The starting design was a 68-residue minibinder whose two helices and intervening strand lay against a histidine kinase-like protein from an unclassified Novosphingobium.

Target sequence, possibly a single domain: MRAPWLTTIALVVGELAVNSSKHGAIAHGGAITLSSEDQDGDIVITWHEVSNRPVQATSRDGGQGLNLINRIVRLREGAIDLDWQPDGLTARLRFKGGVAA

Starting binder: MSREEQLRLIRALLEVLIRLIKAEFGPGVEFRLHGDVEPSYSEEELEEIEEEAEEILERIRERLKERR

The binder's first helix covered a hydrophobic surface that included target Trp5, Ile9, Ile43 and Ile45. Its strand paired with the target's sheet along Ile32, Leu34 and Ser36, and its second helix ran beside target Thr7 through Lys22.

Nothing was measured in the laboratory: structures and effects alike came from computational prediction. Each variant was built on, and compared with, the template, meaning the best design so far. Substituted residues belonged to the binder, and the partners they touched to the target.

The first variant combined R3K, F31Y, G35S and E52A. Arg3 had formed a salt bridge with target Asp38, Phe31 had rested on Ile32, Gly35 had grazed Ser36, and Glu52 had touched Arg2 and hydrogen-bonded to Thr7. Predicted binding was improved, and all four substitutions were kept. Lys3 preserved the salt bridge, Tyr31 stayed on Ile32, and Ala52 made little contact. A new hydrogen bond from Ser35 to target Ser36 may have secured the strand's end, although no substitution was isolated.

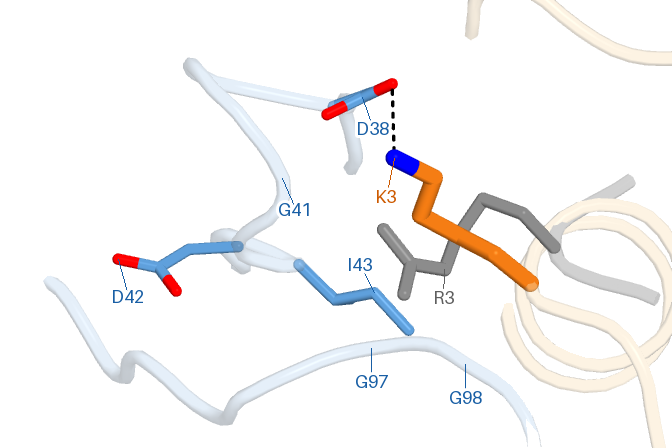
R3K beside target Asp38 and Ile43, with the old side chain gray, the new one orange and target residues blue. These views use one predicted model apiece and draw its polar contacts as dashes; the discussion ignores those that don't recur across predictions.

H34E replaced a histidine that lay against target Thr33 and Ser35. Predicted affinity was higher, and this variant became the template. Glu34 retained Thr33 and the backbone hydrogen bonds to Leu34 and Ser36, but left Ser35. These local contacts did not explain the gain.

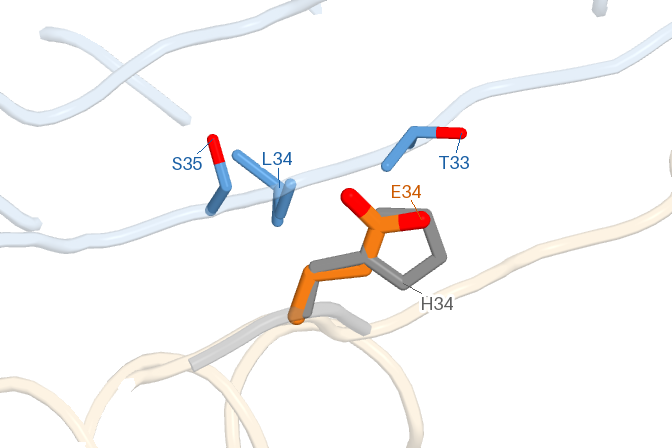
H34E with target Thr33, Leu34 and Ser35.

I60V shortened a side chain resting on target Gly14 and Val18. The substitution was predicted to impair binding and was dropped. Valine reached the same partners but, being one carbon smaller, perhaps filled the space over the glycine less well.

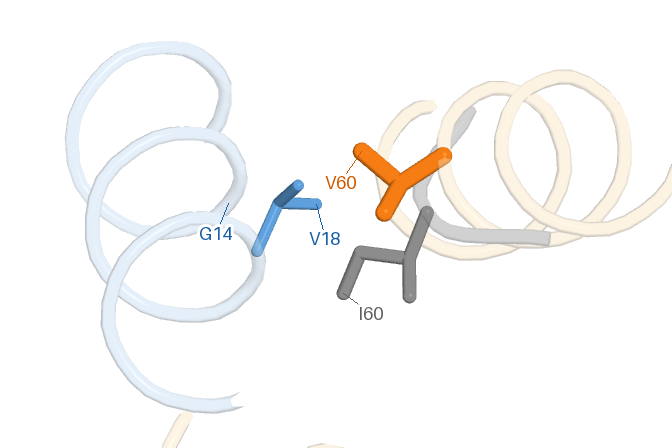
I60V opposite target Gly14 and Val18.

F25L removed an aromatic ring from beside target Ser21 and Ile26. Predicted binding was essentially unchanged, and Phe25 stayed. Leucine held both contacts and added Ala17, suggesting that an aliphatic side chain could stand in for the ring.

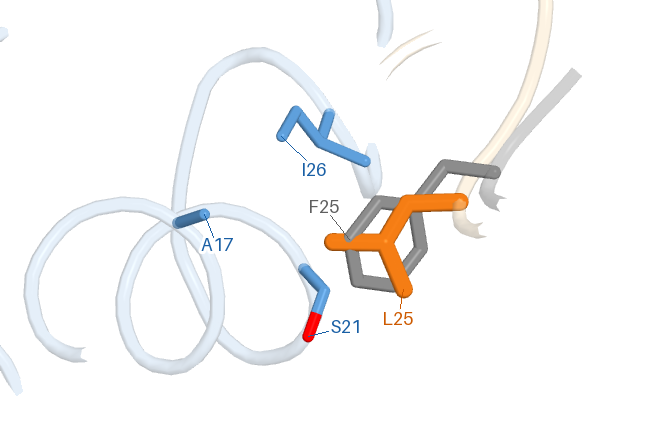
F25L near target Ala17, Ser21 and Ile26.

K3W, I10F and L13F were made together. Lys3 had paired with target Asp38, Ile10 had nestled among Trp5, Ile9, Ile43 and Ile45, and Leu13 had touched Leu6 and Ile9. The modelled interface deteriorated sharply, and the variant was discarded. Trp3 exchanged the salt bridge for a hydrogen bond, Phe10 lost Ile45, and Phe13 added Ala10. The missing charge or crowding by the rings could have been responsible.

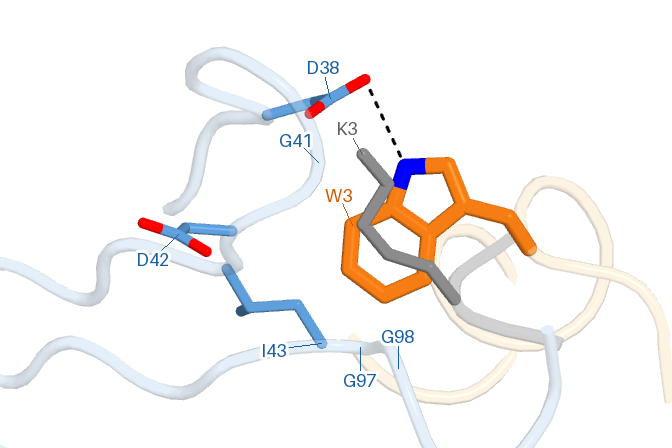
K3W beside target Asp38, Gly41 and Ile43.

Another variant carried K3A, Q6E and E55R. Lys3 had engaged target Asp38 and Gly41, Gln6 had touched Trp5 and hydrogen-bonded to the Val99 backbone, and Glu55 had brushed Thr7. Predicted affinity was lower, so the template stood. Ala3 lost the salt bridge, Glu6 bonded to the Gly98 backbone instead, and Arg55 remained peripheral. Removing a positive charge and adding a negative one near an acidic patch was a plausible cause.

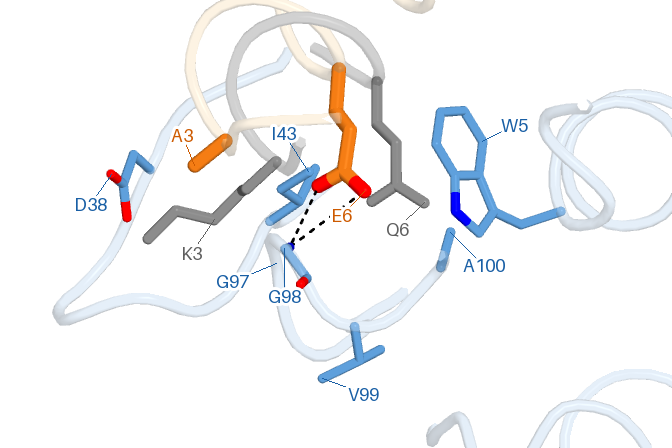
Q6E and K3A with target Trp5, Asp38, Gly98 and Val99.

S42T altered a loop serine in glancing contact with target Arg2. It was predicted to be neutral and was not retained. Thr42 found no lasting partner, consistent with a position on the fringe of the interface.

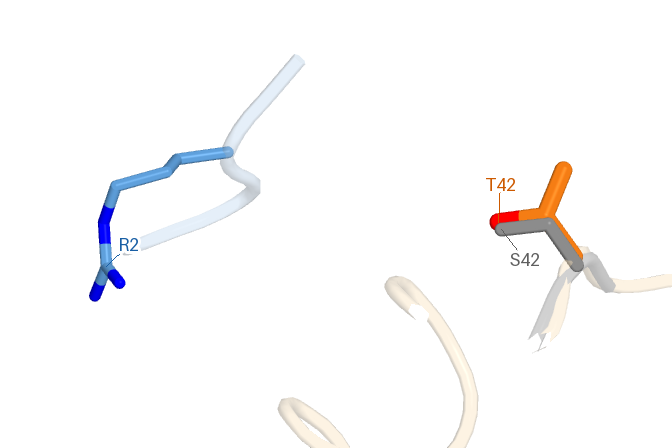
S42T near target Arg2.

L17I, R63E and R68Q came next. Leu17 had touched target Ala10 and Val13, Arg63 had lain on Val18 and paired with Glu15, and Arg68 had lacked a stable partner. The combination was predicted to improve binding and became the template. Ile17 kept the same neighbours and Gln68 stayed free, while Glu63 formed a salt bridge with target Lys22. Binder Arg59 now lay against target Glu15 and Val18. Better charge matching along this helix seemed likely, though the separate contributions were unknown.

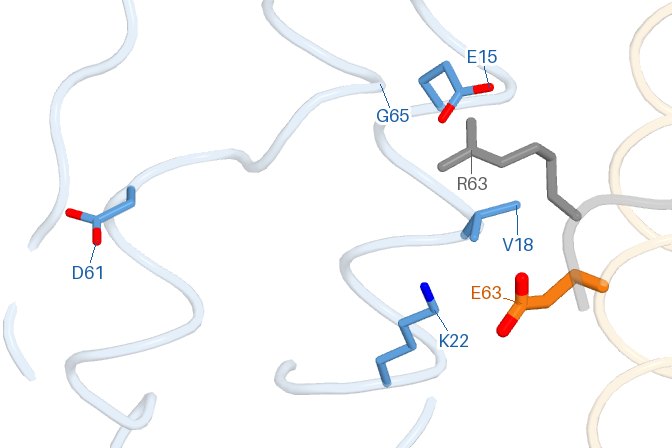
R63E with target Glu15, Val18 and Lys22.

E55Q neutralized a glutamate lying on target Thr7 and Leu11. Predicted affinity was about the same, and Glu55 remained. Glutamine only skimmed those residues, implying that neither the charge nor the closer packing mattered much.

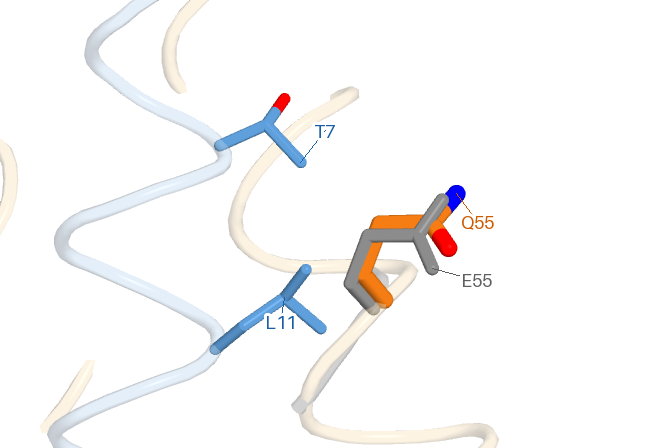
E55Q beside target Thr7 and Leu11.

L14F, Y31E, L33V and R67Y spanned both helices and the strand. Leu14 had contacted target Leu34 and Ile45, Tyr31 and Leu33 had covered Ile32 and Leu34 respectively, and Arg67 had hydrogen-bonded to Ser21. Predicted binding was greatly reduced, and none was kept. Phe14 held its partners and added Ser35, but Glu31 and Val33 scarcely reached theirs, and Tyr67 moved to Lys22. Poorer hydrophobic cover of the target's strand and the lost hydrogen bond may both have contributed.

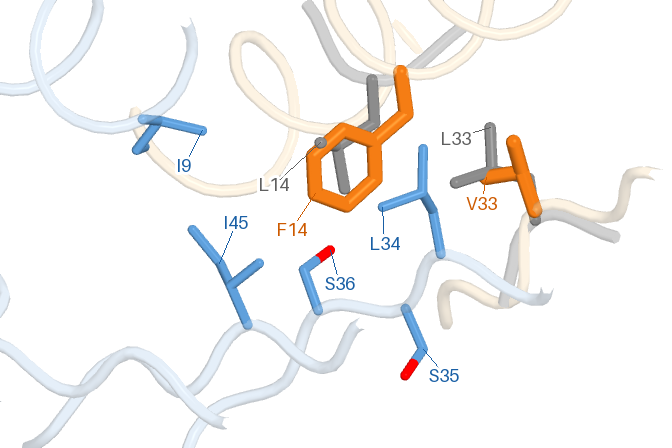
L14F and L33V near target Leu34, Ser35 and Ile45.

R59H replaced an arginine that lay on target Val18 and formed a salt bridge with Glu15. It was predicted to be deleterious and was set aside. Histidine hydrogen-bonded to Glu15 but lost Val18. Shorter and mostly uncharged, it probably could not make up for the ion pair.

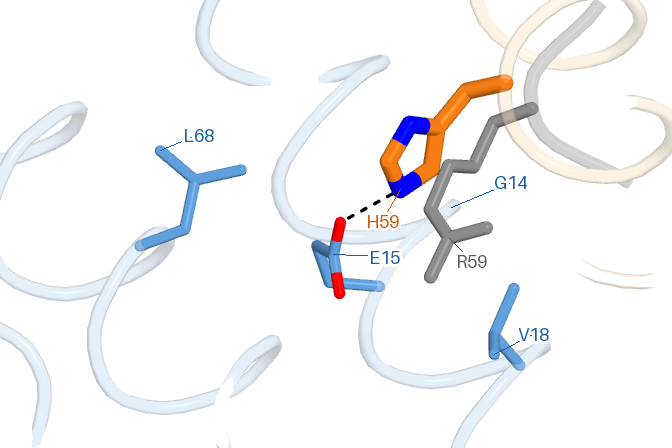
R59H opposite target Glu15 and Val18.

I10V, L33F and E51P were then combined. Ile10 had sat in the hydrophobic cluster around target Ile9, Leu33 had touched Leu34, and Glu51 had made no persistent contact. The modelled interface deteriorated, leaving the template in place. Val10 lost Ile9, Phe33 hardly met Leu34, and Pro51 touched Met1. Looser packing or proline's disturbance of the helix could have accounted for this.

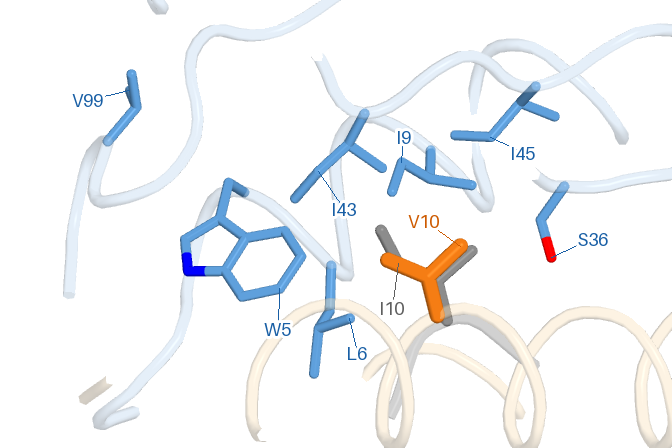
I10V among target Trp5, Ile9, Ile43 and Ile45.

The next variant contained K3H, I18M, E30M and E63W. Lys3 and Glu63 had paired with target Asp38 and Lys22, Ile18 had touched Leu34, and Glu30 had made backbone hydrogen bonds to Gly30 and Ile32. Predicted binding was reduced, and the set was dropped. Both methionines preserved the earlier contacts. His3 and Trp63 still met their charged partners but without salt bridges, the likeliest source of the loss.

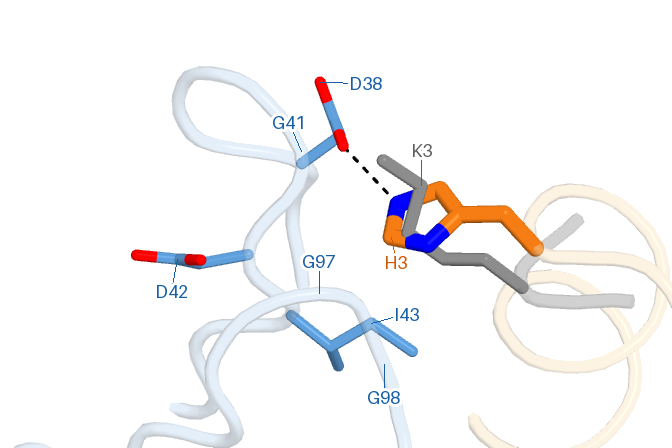
K3H beside target Asp38, Asp42 and Ile43.

G28D, E30Q and R67Y changed residues that hydrogen-bonded to the target: Gly28 to Gly30, Glu30 to Gly30 and Ile32, and Arg67 to Ser21. Predicted affinity was much lower, and the template was retained. Gln30 maintained the backbone pairing, but Asp28 lost its bond and Tyr67 again left Ser21 for Lys22. The loop may have needed glycine's flexibility, although the tyrosine could equally have been at fault.

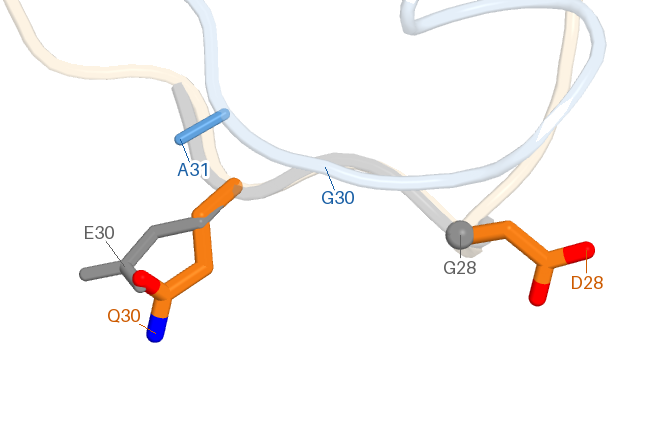
E30Q and G28D with target Gly30 and Ala31.

I10Q, I17W, F25I and I56E altered nonpolar residues on both helices. Ile10 had occupied the cluster containing target Ile43, Ile17 had touched Ala10 and Val13, Phe25 had met Ser21 and Ile26, and Ile56 had covered Ala10 and Gly14. Together they were predicted to impair binding severely and were rejected. Gln10 lost Ile43, Trp17 extended to Gly14, Ile25 lost Ser21, and Glu56 traded Gly14 for Leu11. Placing polar groups against nonpolar surface was probably costly, as the tryptophan's bulk may have been.

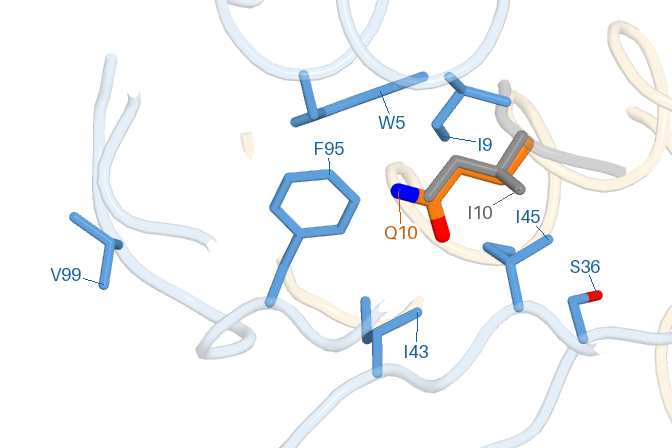
I10Q among target Trp5, Ile9, Ile43 and Ile45.

L7I moved the branch point of a side chain touching target Glu37, Asp38 and Ile43. Predicted binding was reduced, so Leu7 stayed. Isoleucine reached only Ile43, and binder Lys3 and Gln6 lost their hydrogen bonds to target Gly41 and Val99, with Gln6 turning to Gly98. Branching closer to the backbone apparently fitted this site less well.

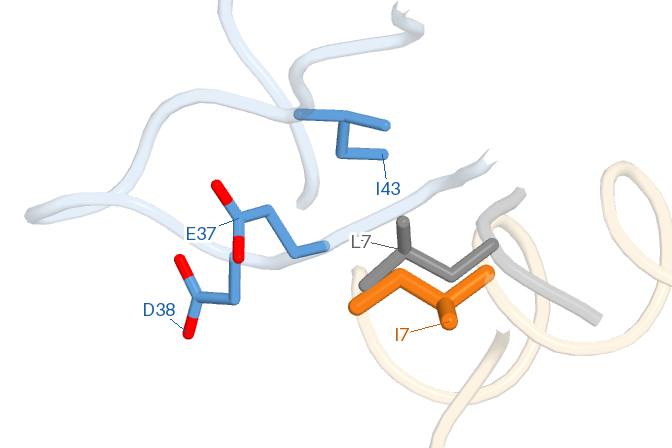
L7I beside target Glu37, Asp38 and Ile43.

The best design overall carried R3K, L17I, F31Y, H34E, G35S, E52A, R63E and R68Q. Its interface was modelled with confidence, and its predicted affinity was far higher than that of the starting design.

Final binder: MSKEEQLRLIRALLEVIIRLIKAEFGPGVEYRLESDVEPSYSEEELEEIEEAAEEILERIREELKERQ

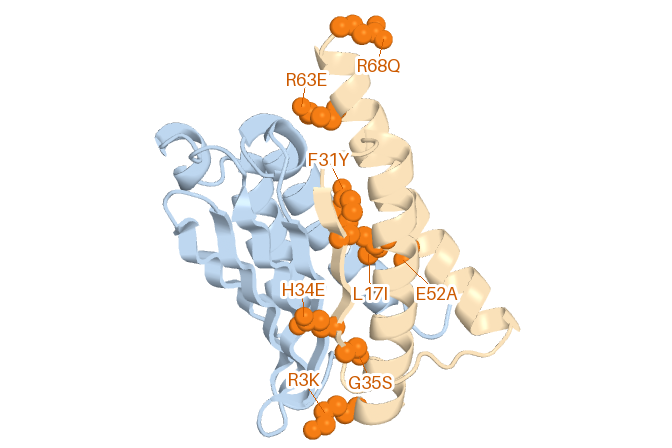
The final complex, with the target pale blue, the binder pale orange and side chains differing from the start as orange spheres.

The predictions favored a binder whose first helix presented fitted aliphatic side chains at positions 7, 10, 13, 14 and 17, with leucine preferred to isoleucine at 7, and either phenylalanine or leucine at 25. Its strand paired with the target's sheet through the backbone of residues 30, 32 and 34, accompanied by Gly28, packing from Tyr31 and Leu33, and a hydrogen bond from Ser35. Glutamate was preferred to histidine at 34. Around this core, the favored arrangement matched binder Lys3, Arg59 and Glu63 to target Asp38, Glu15 and Lys22, with binder Arg67 reaching target Ser21. Binder positions 42 and 55 tolerated conservative changes. The predictions disfavored shortening Ile60 or giving up those salt bridges and, on the evidence of combined substitutions only, putting bulky rings or polar groups into the aliphatic core.